The target is a 3'-5' exonuclease from Bacillota.

Target sequence: MDKMVLIDLETQDFSVKTGIFEVACLAVEDYEIVDRLYLGKEIPGYTGKKNYGFGFYNISRDQECIRKFQAFMQKYPYPMVAHNCSFDRKFLVYYQWLPEDYPAYCSISAIKKADSTLGSYALNNLVRHFGVAEEVEHTAMSDIENLYKLLKILKPQTWKLLGNHGRN

Starting minibinder: ELPELEPAFEAMDLDDEQREELMELLEILEEQDPAAGREMRAALRQVTDPEERDQFLERLSEHMEEADPRDPDLARKWRRFFRDFK

The two are predicted to dock like this:
């Protein structure tokens, strides 16, 4: 797949109601990054660790962030790719950042087809196994850059479109 | 029974540690709220793909939010499971 937008969200729980706290996008053409978008609004004076969305404002309904995201996806009208993509899509659709029928692919299923021998396809295991990082940071831009590196190494040849439940 | 759940665990792409964490959470939930525990075990058996997994985890998260907020052991185990999943 030669054109894709890699997307990562940082959230605080599985429930969409808890919101979106960071969004990172990489526009990729022929496995080269051609543009990027980062959306994150840090809470001034936060002293804890800034990961898993902590230390950031909830941007789920932030209209400036939504406009920037939608403009980026219009500039690069490519399929969405995320690690565990149904999770990220669920949040984006719930908050109306992305339409439900937008073409989406999961990197887990693609990587499994490229290398079926691993015991875990969690991003942290993959980055260590393929030597792209010691561990993930659980921040949107760092995690999506690591996903990019994994995909450039593996170059998956088989991609399965995620289900579209509104289809008649 | 664990053998009955193997197809769901595979569809959820959980490693052995994550499976143990999930089953422990469901056990605690059932002790505190038997109807919710039975509901979530039945839902787990129906998982066949990642989208159904995410719907299952969304429902489970709702039950965890309704559980006793002063049960620090349950809250800690739930947060660990989320972070190990993420």
């Amino acid at each position: 797949m030669d054109k894709m937008v890699l997307i990562d969200l940082e959230t605080q729980d599985f429930s969409v109601k808890t919101g979106i706290f960071e969004v990172a996008c990489l526009a990729v053409e022929d496995y080269e990054i051609v543009d990027r978008l980062y959306l994150g609004k840090e809470i001034p004076g936060y002293t804890g660790k800034k990961n898993y969305g902590f230390g950031f404002y909830n941007i789920s309904r932030d209209q400036e962030c939504i406009r920037k995201f939608q403009a980026f996806m219009q500039k690069y009208p490519y399929p969405m790719v995320a690690h565990n993509c149904s999770f990220d899509r669920k949040f984006l659709v719930y908050y109306q950042w992305l339409p439900e029928d937008y073409p989406a692919y999961c990197s887990i299923s693609a990587i499994k087809k490229a290398d079926s021998t691993l015991g875990s396809y969690a991003l942290n295991n993959l980055v260590r196994h393929f030597g792209v990082a010691e561990e993930v940071e659980h921040t949107a831009m760092s995690d999506i850059e690591n996903l990019y590196k994994l995909l450039k190494i593996l170059k998956p040849q088989t991609w399965k479109l995620l289900g579209n439940h509104g289809r008649n | 029974e664990l053998p009955e759940l193997e197809p769901a665990f595979e569809a959820m792409d959980l490693d052995d540690e994550q499976r143990e964490e999930l089953m422990e959470l469901l056990e605690i939930l059932e002790e505190q709220d038997p109807a919710a525990g039975r509901e979530m075990r039945a839902a787990l058996r129906q998982v066949t793909d990642p989208e159904e997994r995410d719907q299952f985890l969304e429902r489970l998260s709702e039950h965890m939010e309704e559980a006793d907020p002063r049960d620090p052991d349950l809250a800690r185990k739930w947060r660990r499971f989320f972070r190990d999943f993420k």

All structures and binding effects described here, however plausible, are computed predictions and have not been measured.

## Variant 1: Arg53Ala/Glu58Ile

Both positions lie in the binder's fourth helix. Arg53 hydrogen-bonds to target Asn84, while Glu58 hydrogen-bonds to target Ser15 and forms a salt bridge with Lys90. Against the starting design, the first parent, this variant is predicted to be a far weaker binder. No reliable complex emerges. Neither replacement can make polar side-chain contacts, but their effects cannot be separated.

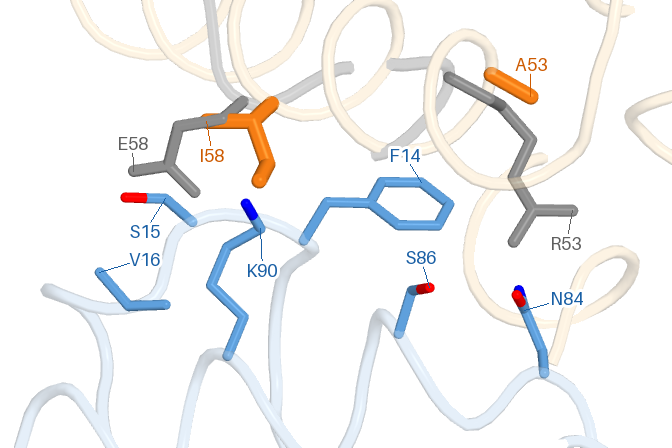
Arg53Ala/Glu58Ile near target Ser15, Asn84 and Lys90, with old side chains gray, new ones orange and target residues blue. Each close-up shows one of several predicted models, with close polar atoms joined by dashes; a bond that most other predictions lack is treated as absent in the text.

## Variant 2: Asp13His/Ser61Ala

The binder's loop residue Asp13 pairs with target Lys112, and Ser61 in helix 4 hydrogen-bonds to the target's own Asp13. The change is classed as affinity-enhancing in the prediction, and this variant becomes the parent.

His13 hydrogen-bonds to Lys112 and rests against target Ile108, while Ala61 only grazes target residues 13 to 15. Binder Phe85 also gains contact with target Asn84. A ring offering both polarity and packing surface may suit the site, though either mutation could be responsible.

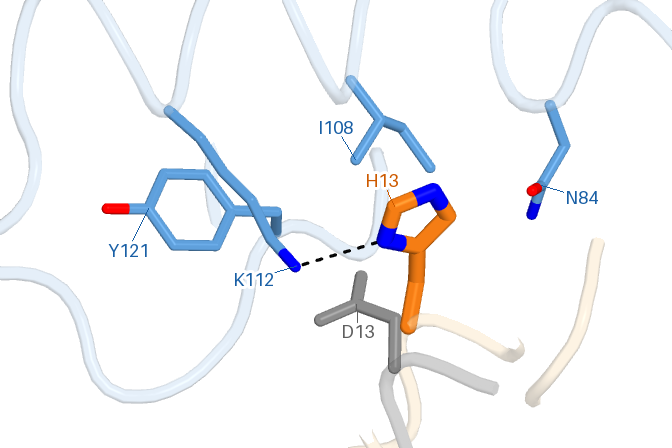
Asp13His beside target Ile108 and Lys112.

## Variant 3: His13Asn/Asp54Met

Binder His13 contacts target Ile108 and Lys112. Asp54, in helix 4, hydrogen-bonds to target Ser86 and lies against Lys90. The variant's predicted grip is looser than the parent's.

Asn13 loses the bond to Lys112 and scarcely reaches Ile108. Met54 packs against target Ser86 and Phe87, and binder Glu58 loses its bond to Ser15. The added nonpolar contact apparently fails to repay these losses.

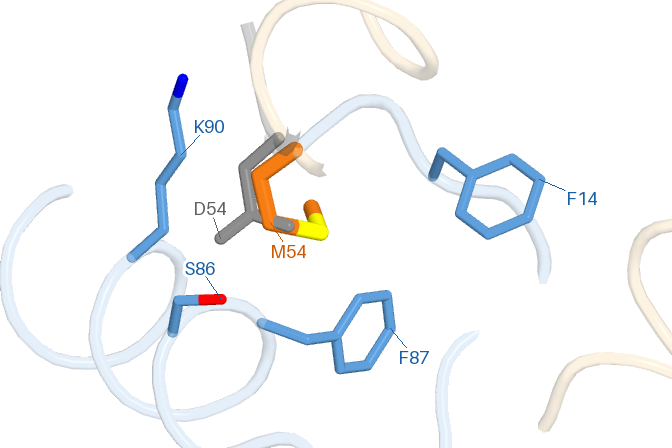
Asp54Met among target Ser86, Phe87 and Lys90.

## Variant 4: Asp54Met

Here binder Asp54, with its hydrogen bond to target Ser86, is replaced alone. The prediction is that binding falls sharply.

Met54 again meets Ser86 and Phe87. Binder Glu58 now leans on target Lys90, giving up Ser15 and the Val16 backbone. In this parent, methionine seems to disturb its neighbor as well as forfeit its own bond. His13Asn is therefore not needed to explain the previous result.

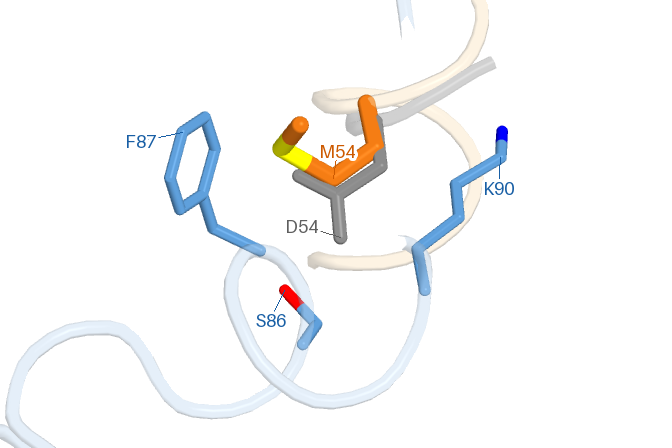
Asp54Met with target Ser86, Phe87 and Lys90.

## Variant 5: Thr48Arg/Gln55Asp/Glu65Gln/Phe82His

Binder Thr48, in a loop, and Gln55 and Glu65, in helix 4, make no lasting target contact. Phe82, in helix 5, lies along the target loop from Thr11 to Phe14. Relative to the parent, this variant is expected to be the stronger binder, and all four mutations are retained.

His82 preserves the packing and adds hydrogen bonds to target Thr11 and the Asp13 backbone. Gln65 also bonds to target Asp13, Asp55 brushes Lys90, and Arg48 stays clear. Binder Lys86 gains a backbone bond to target Leu123. Better polar matching to the loop is a plausible reason, but no single mutation can take the credit.

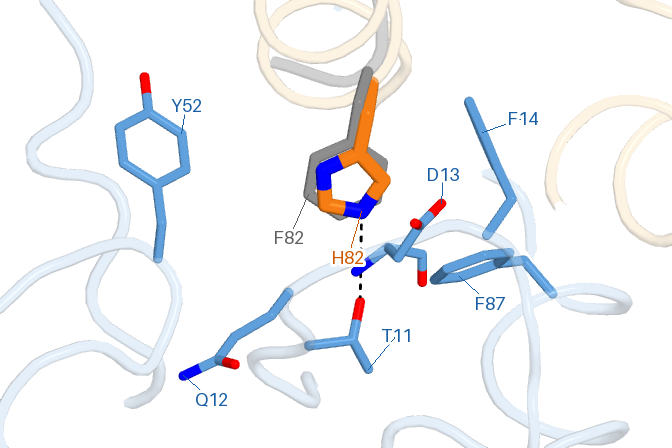
Phe82His along target Thr11, Gln12, Asp13 and Phe14.

## Variant 6: Asp15Lys

Asp15, in a binder loop, hydrogen-bonds to target Ser120. The computed classification for this charge reversal is strongly affinity-reducing.

Lys15 still touches Ser120 but loses the bond, and its positive charge comes close to target Arg128. Elsewhere, the salt bridge from binder Glu51 to target Arg89 disappears. Repulsion probably compounds the lost bonding.

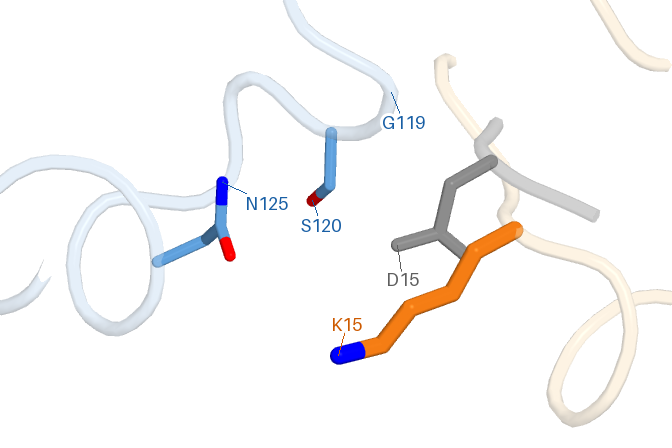
Asp15Lys near target Gly119, Ser120 and Asn125.

## Variant 7: Met12Leu/Glu51Met/Phe85Ile/Lys86Arg

Binder Met12, in helix 1, grazes target Asn84, and Glu51, in helix 4, pairs with Arg89. Phe85, in helix 5, packs against target Phe14 and Asn84, while the terminal Lys86 forms salt bridges with Asp8 and Asp88. The modelled grip is far looser than before.

No dependable binding geometry is found. Losing an acid and an aromatic ring could both matter, and arginine may fit differently from lysine despite sharing its charge.

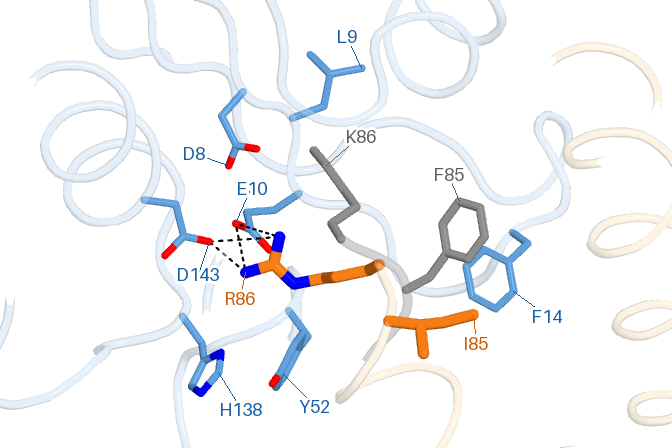
Phe85Ile/Lys86Arg near target Asp8, Leu9, Phe14 and Tyr52.

## Variant 8: Ala61Asn/Phe85Leu

Binder Ala61 sits against target Ser15, and Phe85 against Phe14 and Asn84. This pair is predicted to reduce binding greatly.

Asn61 bonds to target Asp13 and touches Phe14, but binder Trp78 and His82 lose their hydrogen bonds to that loop. Leu85 retains only Phe14. The larger residue at 61 may disrupt an established network, although the smaller one at 85 could also contribute.

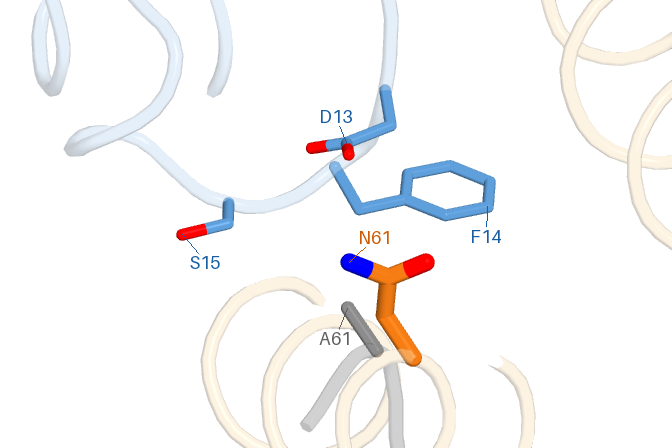
Ala61Asn beside target Asp13, Phe14 and Ser15.

## Variant 9: Arg53Gly

Binder Arg53 hydrogen-bonds to target Asn84 and Ser86. Compared with the parent, the glycine variant is predicted to bind more strongly, and it becomes the new parent.

Gly53 makes no lasting target contact, so the contacts do not explain the gain. Confining and desolvating arginine may cost more than its bonds return. The result also shifts suspicion in variant 1 toward Glu58Ile.

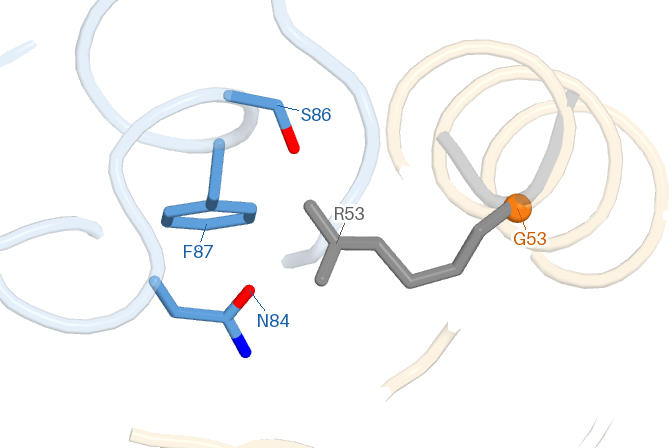
Arg53Gly near target Asn84, Ser86 and Phe87.

## Variant 10: Asp55Asn/Phe85Leu

Binder Asp55 now forms a salt bridge with target Lys90, and Phe85 touches Phe14, Asn84 and Phe87. The prediction classes the pair as affinity-reducing.

Asn55 keeps a hydrogen bond to Lys90 without the charge pairing, and Leu85 reaches only Phe14. Both substitutions are conservative, yet each gives up something that may matter.

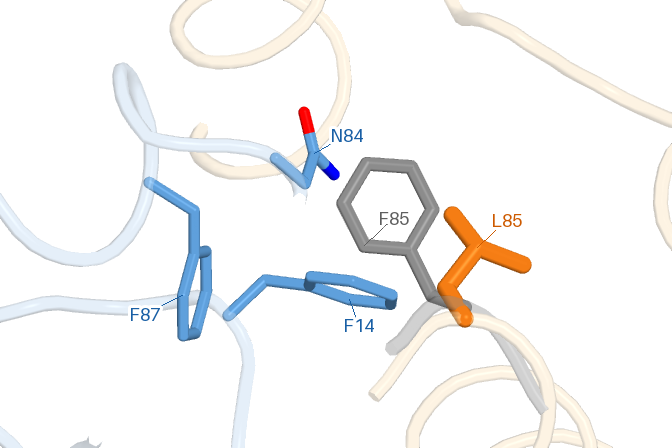
Phe85Leu among target Phe14, Asn84 and Phe87.

## Variant 11: Glu10Arg/Pro50Ala/Leu57Ile/Glu58Ser

Binder Glu10, in helix 1, grazes target Lys112. In helix 4, Pro50 grazes Ser86, Leu57 packs against Phe14, and Glu58 engages Ser15, Lys90 and the Val16 backbone. The variant's hold on the target is expected to be much looser.

The complex cannot be modelled with confidence. Serine is probably too short to replace Glu58, which agrees with variant 1, but the other mutations prevent a firm assignment.

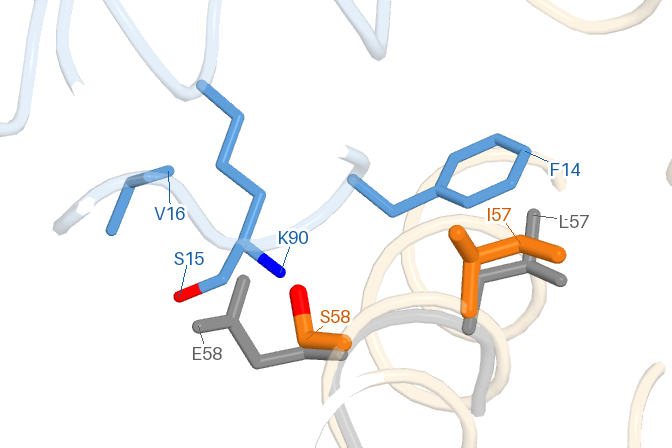
Leu57Ile/Glu58Ser laid onto the parent's pose, near target Phe14, Ser15, Val16 and Lys90.

## Variant 12: Asp55Leu/Phe85Leu

The mutations remove binder Asp55, the partner of target Lys90, and the Phe85 ring, which meets Phe14, Asn84 and Phe87. The computed effect is reduced binding.

Leu55 has no stable contact, although binder Asp54 now lies against Lys90. Leu85 again touches only Phe14. As in variant 10, lost charge pairing and lost packing are both plausible causes.

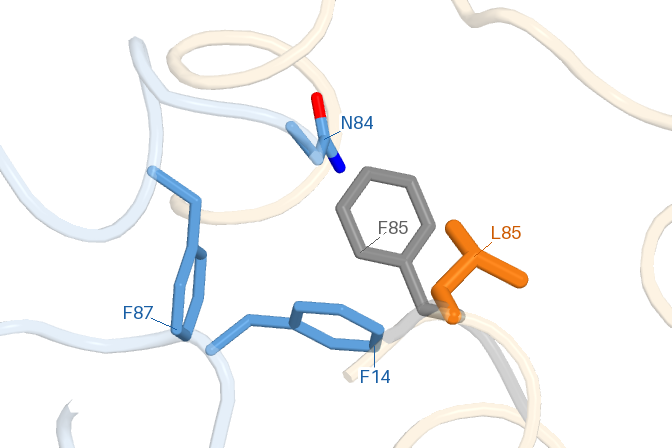
Phe85Leu with target Phe14, Asn84 and Phe87.

## Variant 13: Leu44Phe/Asp54Met

Binder Leu44, in helix 3, has no persistent target contact. Asp54 hydrogen-bonds to target Ser86, the Phe87 backbone and, through its own backbone, Lys90. Set against the parent, this variant is modelled as the stronger binder, and both mutations are carried forward.

Phe44 stays off the target, while Met54 packs against Ser86, Phe87 and Lys90. Binder Ala61 gains contact with Ser15. Glu58 loses its salt bridge but, unlike in variants 3 and 4, keeps its bond to Ser15. Methionine's value thus seems to depend on context: Phe44, or earlier changes such as the neighboring Gly53 and Asp55, may accommodate it.

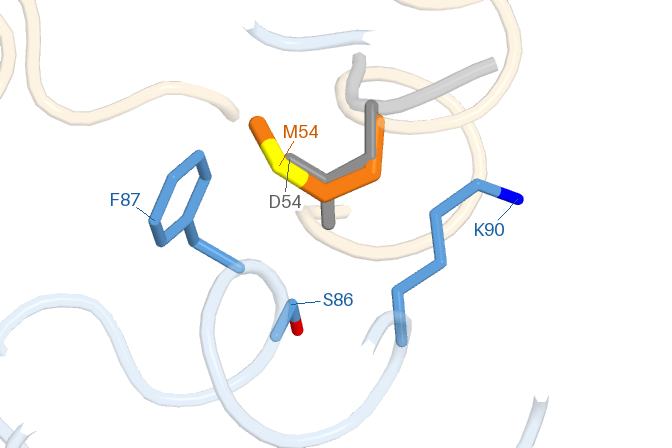
Asp54Met beside target Ser86, Phe87 and Lys90.

## Variant 14: Arg83Tyr/Phe85Leu

In binder helix 5, Arg83 lies against target Tyr52, and Phe85 against Phe14, Asn84 and Phe87. The predicted classification is strongly affinity-reducing.

Tyr83 retains Tyr52, and Leu85 only Phe14. Binder Glu58 regains Lys90 but loses its bond to Ser15, Ala61 leaves Ser15, and His82 loses its bond to Thr11. Every variant containing Leu85 fares worse, suggesting that the ring matters, though this mutation is never tested alone.

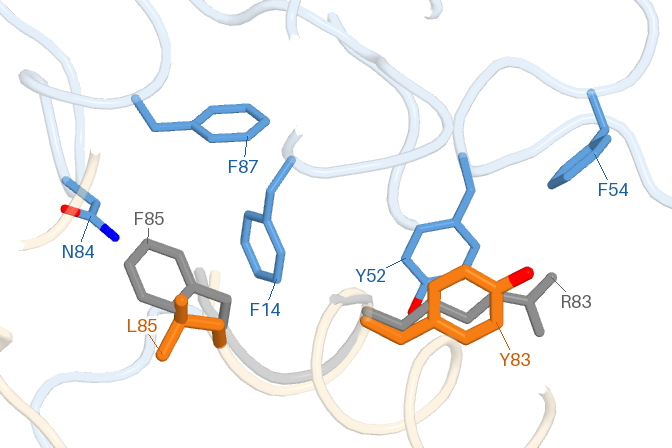
Arg83Tyr/Phe85Leu near target Phe14, Tyr52, Asn84 and Phe87.

## Variant 15: Asp49Gly/Phe81Asn

Binder Asp49, in a loop, touches target His165, and Phe81, in helix 5, packs against Phe14. The predicted grip is far looser than the parent's.

Neither new residue holds a target contact. Binder Met54 picks up Phe14 and Glu58 regains Lys90, but the Ser15 contact of Ala61 and the bonds from Glu58 to Ser15 and His82 to Thr11 are lost. Opening the nonpolar shell around Phe14 may unsettle the whole loop, although Gly49 could contribute.

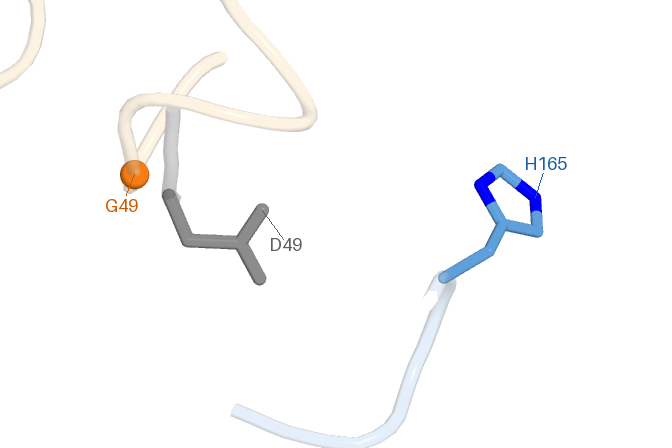
Asp49Gly beside target His165.

## What the target asks of a binder

The best design is variant 13, predicted to bind far better than the starting design through a confidently modelled interface.

Final sequence: ELPELEPAFEAMHLDDEQREELMELLEILEEQDPAAGREMRAAFRQVRDPEEGMDFLERLAEHMQEADPRDPDLARKWRRFHRDFK

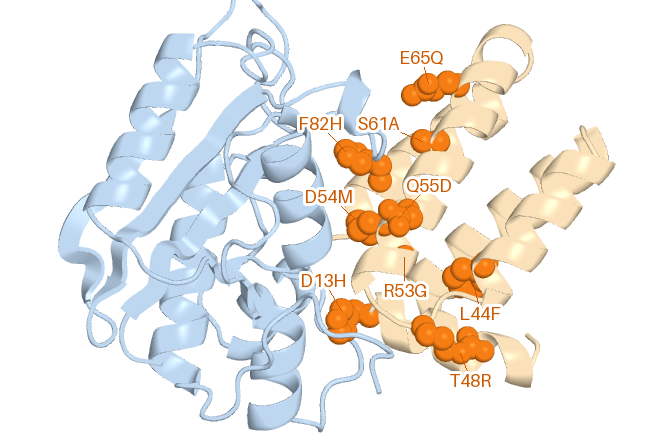
The final complex, with the target pale blue, the binder pale orange and side chains that differ from the start as orange spheres.

The predictions favor a nonpolar shell around target Phe14, formed by binder Leu57, Trp78, Phe81 and Phe85. Around it, they favor hydrogen bonds from binder Glu58, Gln65, Trp78 and His82 to the target stretch from Thr11 to Val16, with a small residue at binder position 61.

Further out, the favored binder has acids at 51 and 55 for target Arg89 and Lys90, Lys86 for target Asp8 and Asp88, His13 for Ile108 and Lys112, and Asp15 for Ser120. Glycine is preferred to arginine at binder position 53, while methionine at 54 is favored only in the later background that includes Phe44.

The predictions argue against lysine at binder position 15 and, less directly because other mutations accompany them, against replacing Glu58 or removing the rings at 81 and 85. They also caution against adding a contact at the expense of existing bonds to the Phe14 loop.